Client: My target is DBL-1, a TGF-beta family protein from Caenorhabditis elegans.

Target sequence: RKNRKKGRKHHNTEAESNLCRRTDFYVDFDDLNWQDWIMAPKGYDAYQCQGSCPNPMPAQLNATNHAIIQSLLHSLRPDEVPPPCCVPTETSPLSILYMDVDKVIVIREYADMRVESCGCR

Starting antibody Fv: VH: EVQLVQSGAEVKKPGASVKVSCKASGYIFTSYKMHWVRQAPGQGLEWIGGILPFLGVAFYRRKFQGRVTMTADTSTSTVYMELSSLRSEDTAVYYCAREASPSKKDFGYWGQGTLVTVSS VL: DVQVTQSPSSLSASVGDRVTITCRSSQSLLDRKGINRLSWYLHKPGKAPQLLIYEASNRASGVPDRFSGSGSGTDFTLTISSLQPEDFATYYCQQDSNKVRTFGQGTKVEIK

Co-folded model of the target and the binder:
């Protein structure tokens, strides 16, 4: 078996691997039964946000002041205050090809279909 | 509780248009496809077409192409079906129907029906 | 369009009888995921249609055990194992193998 994780897998791996980040998430329109309604694409990389928003809050997590304060209070009272959420901070559109009622092929752009970056909010 | 409430009965003359509404509640409106089905007196059920509110894309049975328009207003959770150039054979009860889930195609929920009468 | 044809067009039966209704499709309704794209509906005058069976054999929520669906490909059957007084209605099959939906012509079930 390949040893591709050996150099880093136990070196602060939980802290790094658990940080709020964008991860792969492919949307197959066939799973939604939208395939008969959409000519193209058949699916797309939508991505998703996963991971924790720890204290102290790393700068790369793009946290708001509200999230920083919430993270601090969570560290003091974990049963009363939840940690901030890992959520999309930037999104981009997707163009979808379909046939309209006049049998004309149409391309339409739909906003906020793909995650570009994640952060703590 | 999922509810589909349709607009009231209509009486129209041939050549006119009718617009029937279907107000949805109790679920995330944009996540489910909505369809229209009619039944003329003494006839069976007939699918007219459907709409996916998330994309605003509609598809119609060929026989209605050019006479029917389906739209969705996400701000009011309402779908509309407009049928133009009405004929006496368009007299029917019109139903809206929602697919059972985002992953299923069967019609699990139905409106109460709207009688449209086309008479001279 | 995919056509579906029901048989019989009407029938008369007594309470307690076993009733079968068939639906035949002009082409196979088995999709690439192995699912039969056929459903059954009950329709009574003055009421909205009601889903009974989906994906050929699954009972919808709240549908009594006496209703069952079977079949695959082009030939499907709805069975009512013991007809009850509330079961007189018109029954429709519907295919949904593509974006165009097609209903059968209906089968009217009358109580003797």
């Amino acid at each position: 078996r390949k040893n591709r994780k050996k150099g880093r897998k136990h070196h602060n791996t939980e802290a790094e691997s658990n940080l709020c980040r964008r991860t792969d998430f492919y949307v197959d329109f066939d799973d939604l039964n939208w395939q008969d309604w959409i000519m193209a694409p058949k699916g797309y990389d939508a991505y998703q946000c996963q991971g924790s928003c720890p204290n102290p809050m790393p700068a790369q997590l793009n946290a708001t002041n509200h999230a920083i304060i919430q993270s601090l209070l969570h560290s003091l009272r974990p049963d009363e205050v939840p940690p901030p959420c890992c959520v999309p901070t930037e999104t981009s559109p997707l163009s979808i090809l379909y046939m309209d009622v006049d049998k004309v092929i149409v391309i339409r752009e739909y906003a906020d279909m793909r995650v570009e970056s994640c952060g703590c909010r | 509780e999922v509810q589909l409430v349709q607009s009231g009965a209509e009486v129209k003359k041939p050549g006119a248009s009718v617009k029937v509404s279907c107000k949805a509640s109790g679920y995330i409106f944009t996540s489910y496809k909505m369809h229209w089905v009619r039944q003329a007196p003494g006839q069976g059920l007939e699918w007219i077409g459907g709409i996916l509110p998330f994309l605003g894309v509609a598809f119609y049975r060929r026989k209605f192409q050019g006479r029917v328009t389906m739209t969705a207003d996400t701000s009011t959770s309402t779908v509309y079906m407009e049928l133009s150039s009405l004929r006496s054979e368009d007299t029917a009860v019109y139903y809206c129907a929602r697919e059972a889930s985002p992953s299923k195609k069967d019609f699990g929920y139905w409106g109460q029906g709207t009688l449209v009468t086309v008479s001279s | 369009d995919v056509q579906v044809t029901q048989s019989p067009s009407s029938l008369s039966a007594s309470v307690g009888d076993r009733v079968t209704i068939t639906c035949r499709s002009s082409q196979s309704l088995l999709d690439r995921k192995g699912i039969n794209r056929l459903s059954w509906y009950l329709h009574k005058p003055g009421k909205a249609p009601q889903l009974l069976i989906y994906e050929a054999s699954n009972r919808a929520s709240g549908v009594p055990d006496r209703f069952s669906g079977s079949g695959s490909g082009t030939d499907f059957t709805l069975t009512i194992s013991s007809l009850q007084p509330e079961d007189f209605a018109t029954y429709y099959c519907q295919q949904d193998s593509n974006k165009v939906r097609t209903f059968g012509q209906g089968t009217k079930v009358e109580i003797k």

What is the site like?

Consultant: The heavy-chain CDR-H2 loop covers a hydrophobic patch around target W34, W37, Y98 and Y110, while basic antibody residues meet target D30 and D36. The complexes are modeled, and every binding outcome is a prediction rather than a measurement. Numbering is sequential along each chain.

Client: Is the heavy-chain V57I mutant a gain or a loss for binding?

Consultant: A slight predicted gain. In CDR-H2, valine rests against target Y98. The longer isoleucine also reaches W37, probably burying more aromatic surface. This becomes the running best.

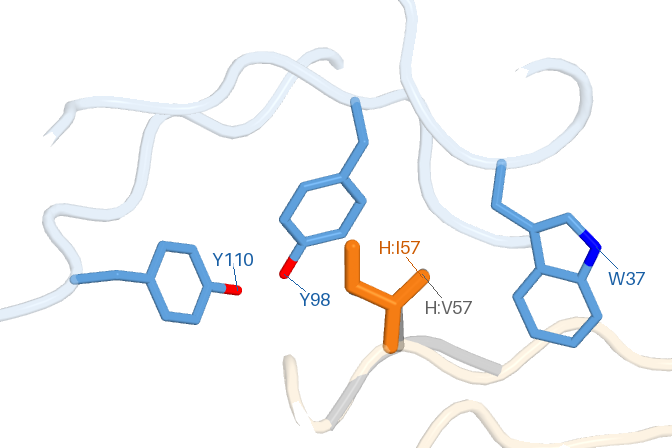
Heavy-chain V57I beside target W37, Y98 and Y110, with the old side chain gray, the new orange and the target blue. These views use one predicted model apiece and draw its polar contacts as dashes; some don't hold up in repeat predictions, and the text doesn't count them.

Client: Would adding heavy-chain L52N and G56D with light-chain R32K make binding weaker or stronger?

Consultant: Stronger, by prediction, so all three carry forward. Heavy-chain D56 forms a salt bridge with target R108, which glycine only grazes. Heavy-chain N52 keeps target W37 but loses W34, and light-chain K32 preserves the bridge to target D30. The new charge pair is a plausible cause, though it is not isolated.

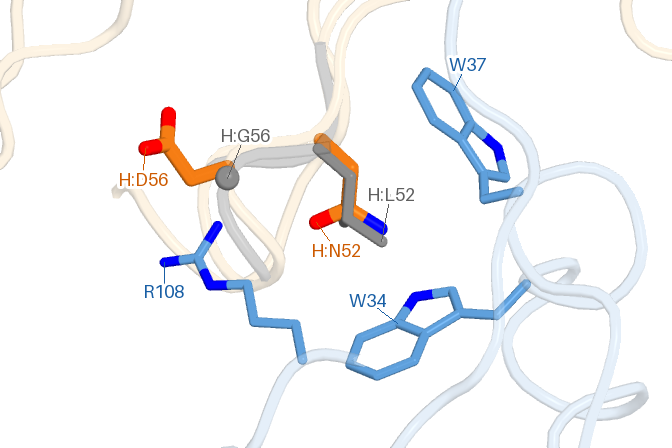
Heavy-chain L52N and G56D with target W34, W37 and R108.

Client: After light-chain K32S, does the binder attach better?

Consultant: No, it is expected to attach about as before. Serine gives up this CDR-L1 salt bridge to target D30, suggesting the bridge is dispensable. The running best keeps lysine.

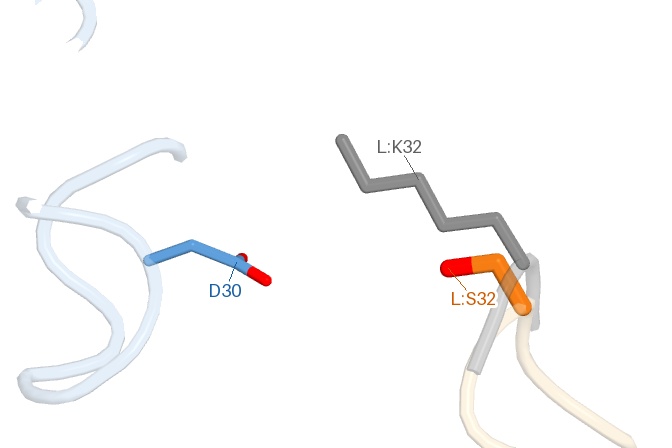
Light-chain K32S with target D30.

Client: Are heavy-chain G50Y, L55Y and K104S together a gain or a loss?

Consultant: A large predicted loss, with no reliable placement on the target. Heavy-chain L55 normally nestles against target W34 and Y110, while the other two positions hardly make contact. The tyrosines may crowd CDR-H2, but no single edit can be blamed.

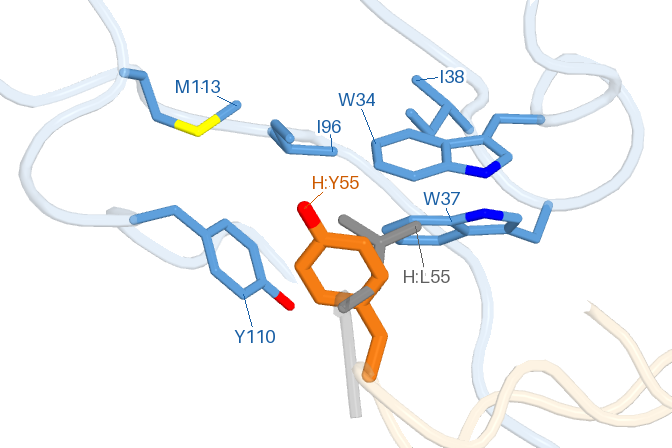
Heavy-chain L55Y with target W34, W37, I38, I96, Y110 and M113.

Client: Would heavy-chain S31A and N52L with light-chain S97L bind weaker than the running best, or stronger?

Consultant: Roughly equal in the model, so they are set aside. The restored heavy-chain leucine regains target W34, and the other two positions have no lasting contact. This hints that asparagine is not behind the earlier gain.

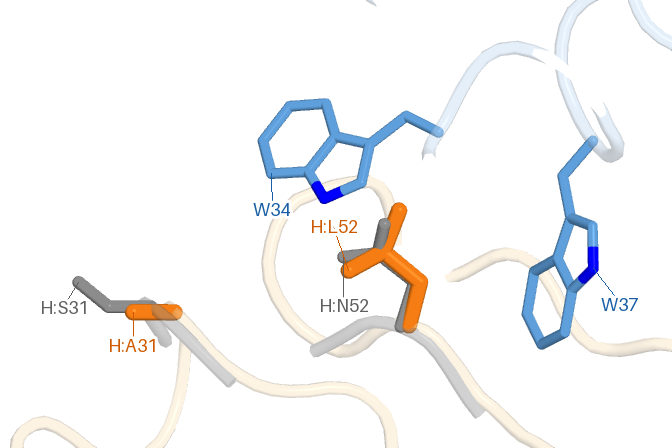
Heavy-chain N52L and S31A with target W34 and W37.

Client: Does heavy-chain K104E improve attachment?

Consultant: No, predicted attachment is about the same, and lysine stays. Either side chain in this CDR-H3 position only brushes target N33, which may be why reversing the charge matters little.

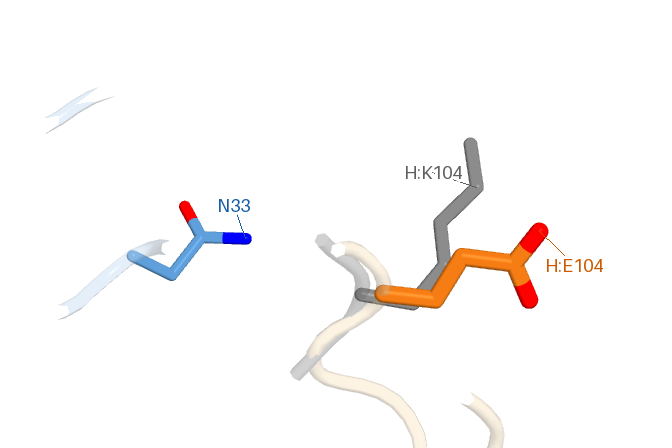
Heavy-chain K104E with target N33.

Client: Is heavy-chain D106G a gain or a loss, in your view?

Consultant: A loss, as modeled. Neither residue holds a contact with the target, so direct contacts don't explain it. Glycine may loosen CDR-H3.

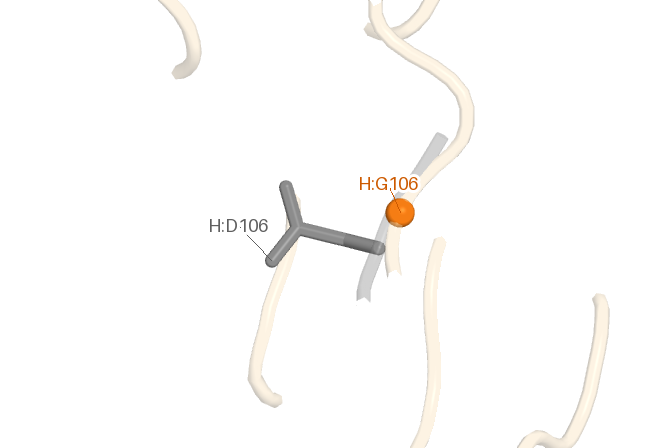
Heavy-chain D106G, with no target residue near enough to draw.

Client: Would heavy-chain I51W, L55Y and K105A weaken or strengthen binding?

Consultant: The prediction is far weaker binding, with no trustworthy bound arrangement. Alanine cannot make heavy-chain K105's salt bridge to target D36, and two bulky rings enter CDR-H2. Both mutants carrying heavy-chain L55Y fare very badly, making it suspect, though it never appears alone.

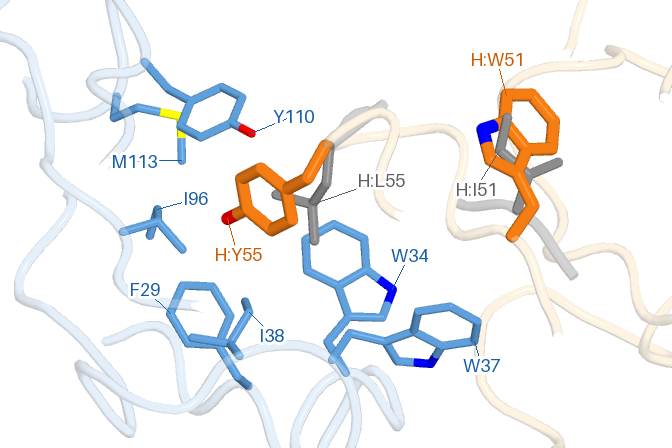
Heavy-chain L55Y and I51W with target residues including W34, W37 and Y110.

Client: After heavy-chain P102G, does the binder hold on better?

Consultant: No, it is predicted to hold less well. Proline only skims target L32, and glycine skims L32 and W34, but heavy-chain K105 loses its bridge to target D36. Proline's rigidity may keep CDR-H3 positioned for that pairing.

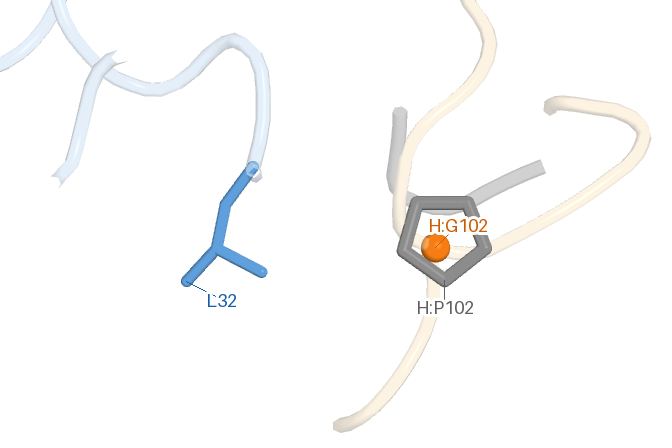
Heavy-chain P102G with target L32.

Client: Is light-chain K99N a gain or a loss?

Consultant: A computed loss. In CDR-L3, asparagine lies against target D36 just as lysine does, yet the bridge from heavy-chain K105 to that aspartate disappears. The harm may therefore be indirect.

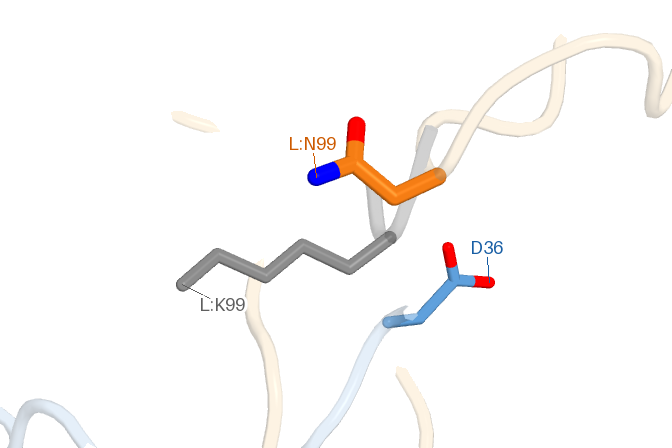
Light-chain K99N with target D36.

Client: Would light-chain K99F bind weaker or stronger?

Consultant: Probably weaker, though this prediction is less certain. Phenylalanine keeps the contact with target D36 and adds a backbone hydrogen bond. Elsewhere, heavy-chain D56 loses its salt bridge to target R108 and heavy-chain Y60 leaves target V101, which may outweigh that bond.

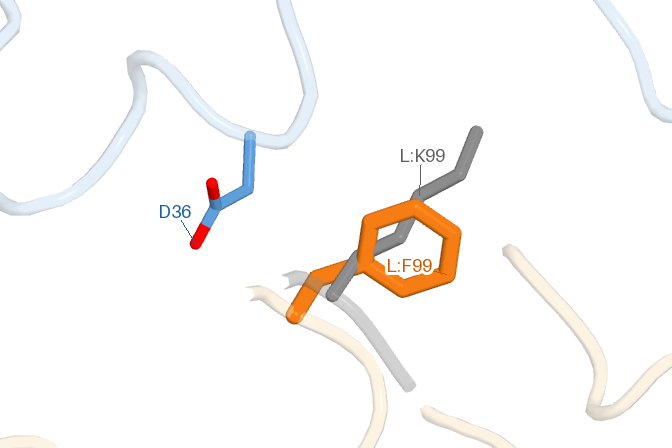
Light-chain K99F with target D36.

Client: Does the light-chain V100P mutant attach better?

Consultant: No, about as before in the model. Neither residue steadily engages the target, and CDR-L3 appears to tolerate proline here. The running best is unchanged.

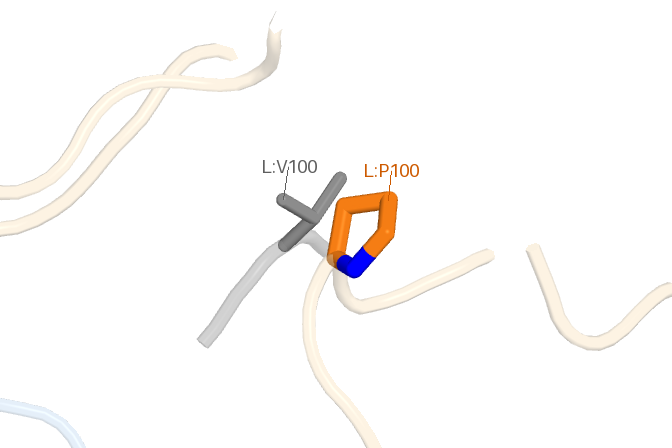
Light-chain V100P, with no target residue near enough to draw.

Client: Are heavy-chain K33M and H35I with light-chain N98R a gain or a loss?

Consultant: A predicted loss. In CDR-H1, methionine still meets target W37 but lacks lysine's hydrogen bond to the target L32 backbone. The other two positions make marginal contact at most. CDR-H3 also loses its hydrogen bond to target N33 and its bridge to D36. This polar network seems to matter, although the edits cannot be separated.

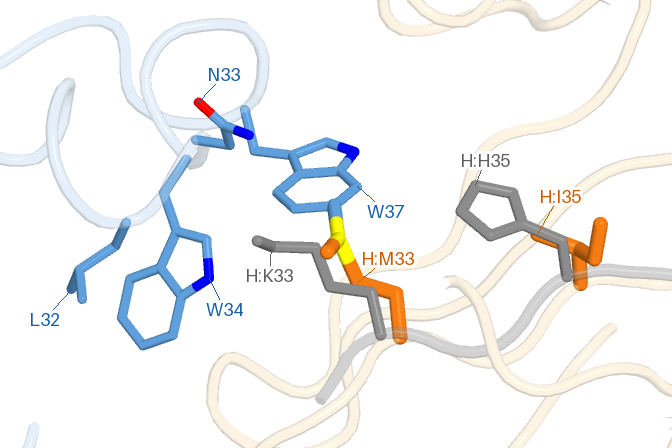
Heavy-chain K33M and H35I with target L32, N33, W34 and W37.

Client: Would light-chain R37Y bind weaker or stronger?

Consultant: Probably neither, as the predictions are roughly equal. This CDR-L1 position has no persistent target contact with either side chain, and arginine stays.

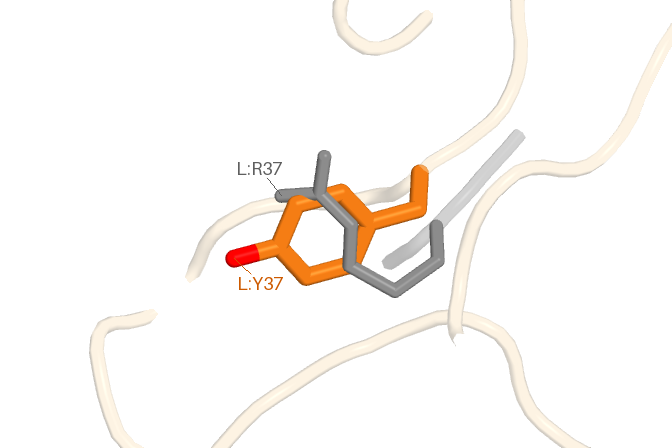
Light-chain R37Y, with no target residue near enough to draw.

Client: After heavy-chain K105H, is attachment better?

Consultant: No, it is expected to be worse. Histidine gains a hydrogen bond to target N33 but forfeits the salt bridge to D36. Being shorter and mostly uncharged, it is likely a poorer partner for aspartate.

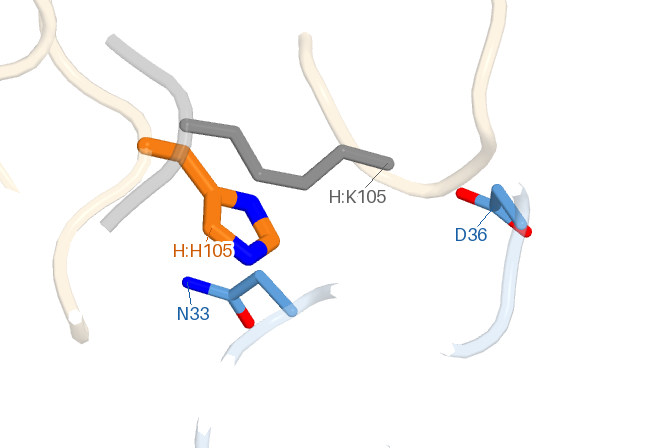
Heavy-chain K105H with target N33 and D36.

Client: Is heavy-chain A58V a gain or a loss?

Consultant: A predicted gain, and it joins the running best. Both alanine and valine only graze target W37 and V101, so the contacts offer no explanation. The branched side chain might steady this end of CDR-H2.

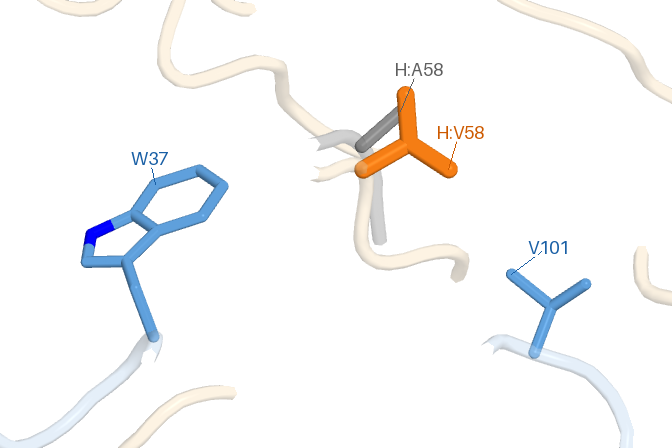
Heavy-chain A58V with target W37 and V101.

Client: Would heavy-chain S31A with light-chain S97Y and K99L bind weaker or stronger?

Consultant: Roughly equal, as computed, so none is kept. The leucine retains contact with target D36 and adds W37, while the other two positions stay clear of the target. In this combination, at least, light-chain position 99 needs no positive charge.

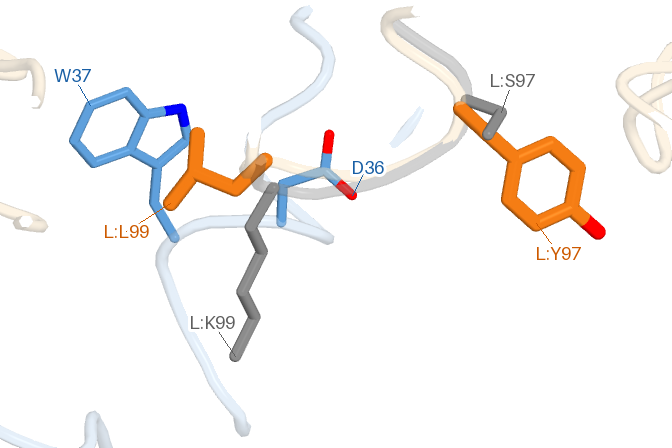
Light-chain K99L and S97Y with target D36 and W37.

Client: Which design is best overall?

Consultant: The one carrying heavy-chain L52N, G56D, V57I and A58V with light-chain R32K. It is predicted to bind far better than the start, with a confidently modeled interface.

Final sequence: VH: EVQLVQSGAEVKKPGASVKVSCKASGYIFTSYKMHWVRQAPGQGLEWIGGINPFLDIVFYRRKFQGRVTMTADTSTSTVYMELSSLRSEDTAVYYCAREASPSKKDFGYWGQGTLVTVSS VL: DVQVTQSPSSLSASVGDRVTITCRSSQSLLDKKGINRLSWYLHKPGKAPQLLIYEASNRASGVPDRFSGSGSGTDFTLTISSLQPEDFATYYCQQDSNKVRTFGQGTKVEIK

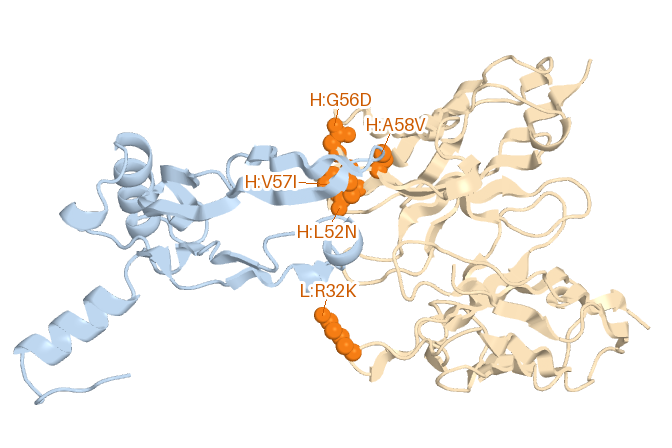
The whole final complex, with the target pale blue, the binder pale orange and the changed side chains as orange spheres.

Client: What does this target want from a binder?

Consultant: The predictions favor a snug, largely hydrophobic CDR-H2. That means heavy-chain F54 against target W34 and M113, heavy-chain L55 against target W34 and Y110, and heavy-chain I57 across target W37 and Y98, with valine beside it at 58. Heavy-chain D56 supplies an acidic partner for target R108, while heavy-chain position 52 appears to accept leucine or asparagine.

On the polar side, they favor lysine at heavy-chain 105 for target D36, since every mutant seen to lose that bridge fares worse. They also support keeping the hydrogen bonds from heavy-chain K33 to target L32 and from the heavy-chain S103 backbone to target N33. Charge seems to matter little at light-chain 32 or heavy-chain 104.

They disfavor combinations that put more bulky aromatics into CDR-H2, asparagine and probably phenylalanine at light-chain 99, and glycine at heavy-chain 102 or 106, where residues that scarcely meet the target may still shape the loop that does.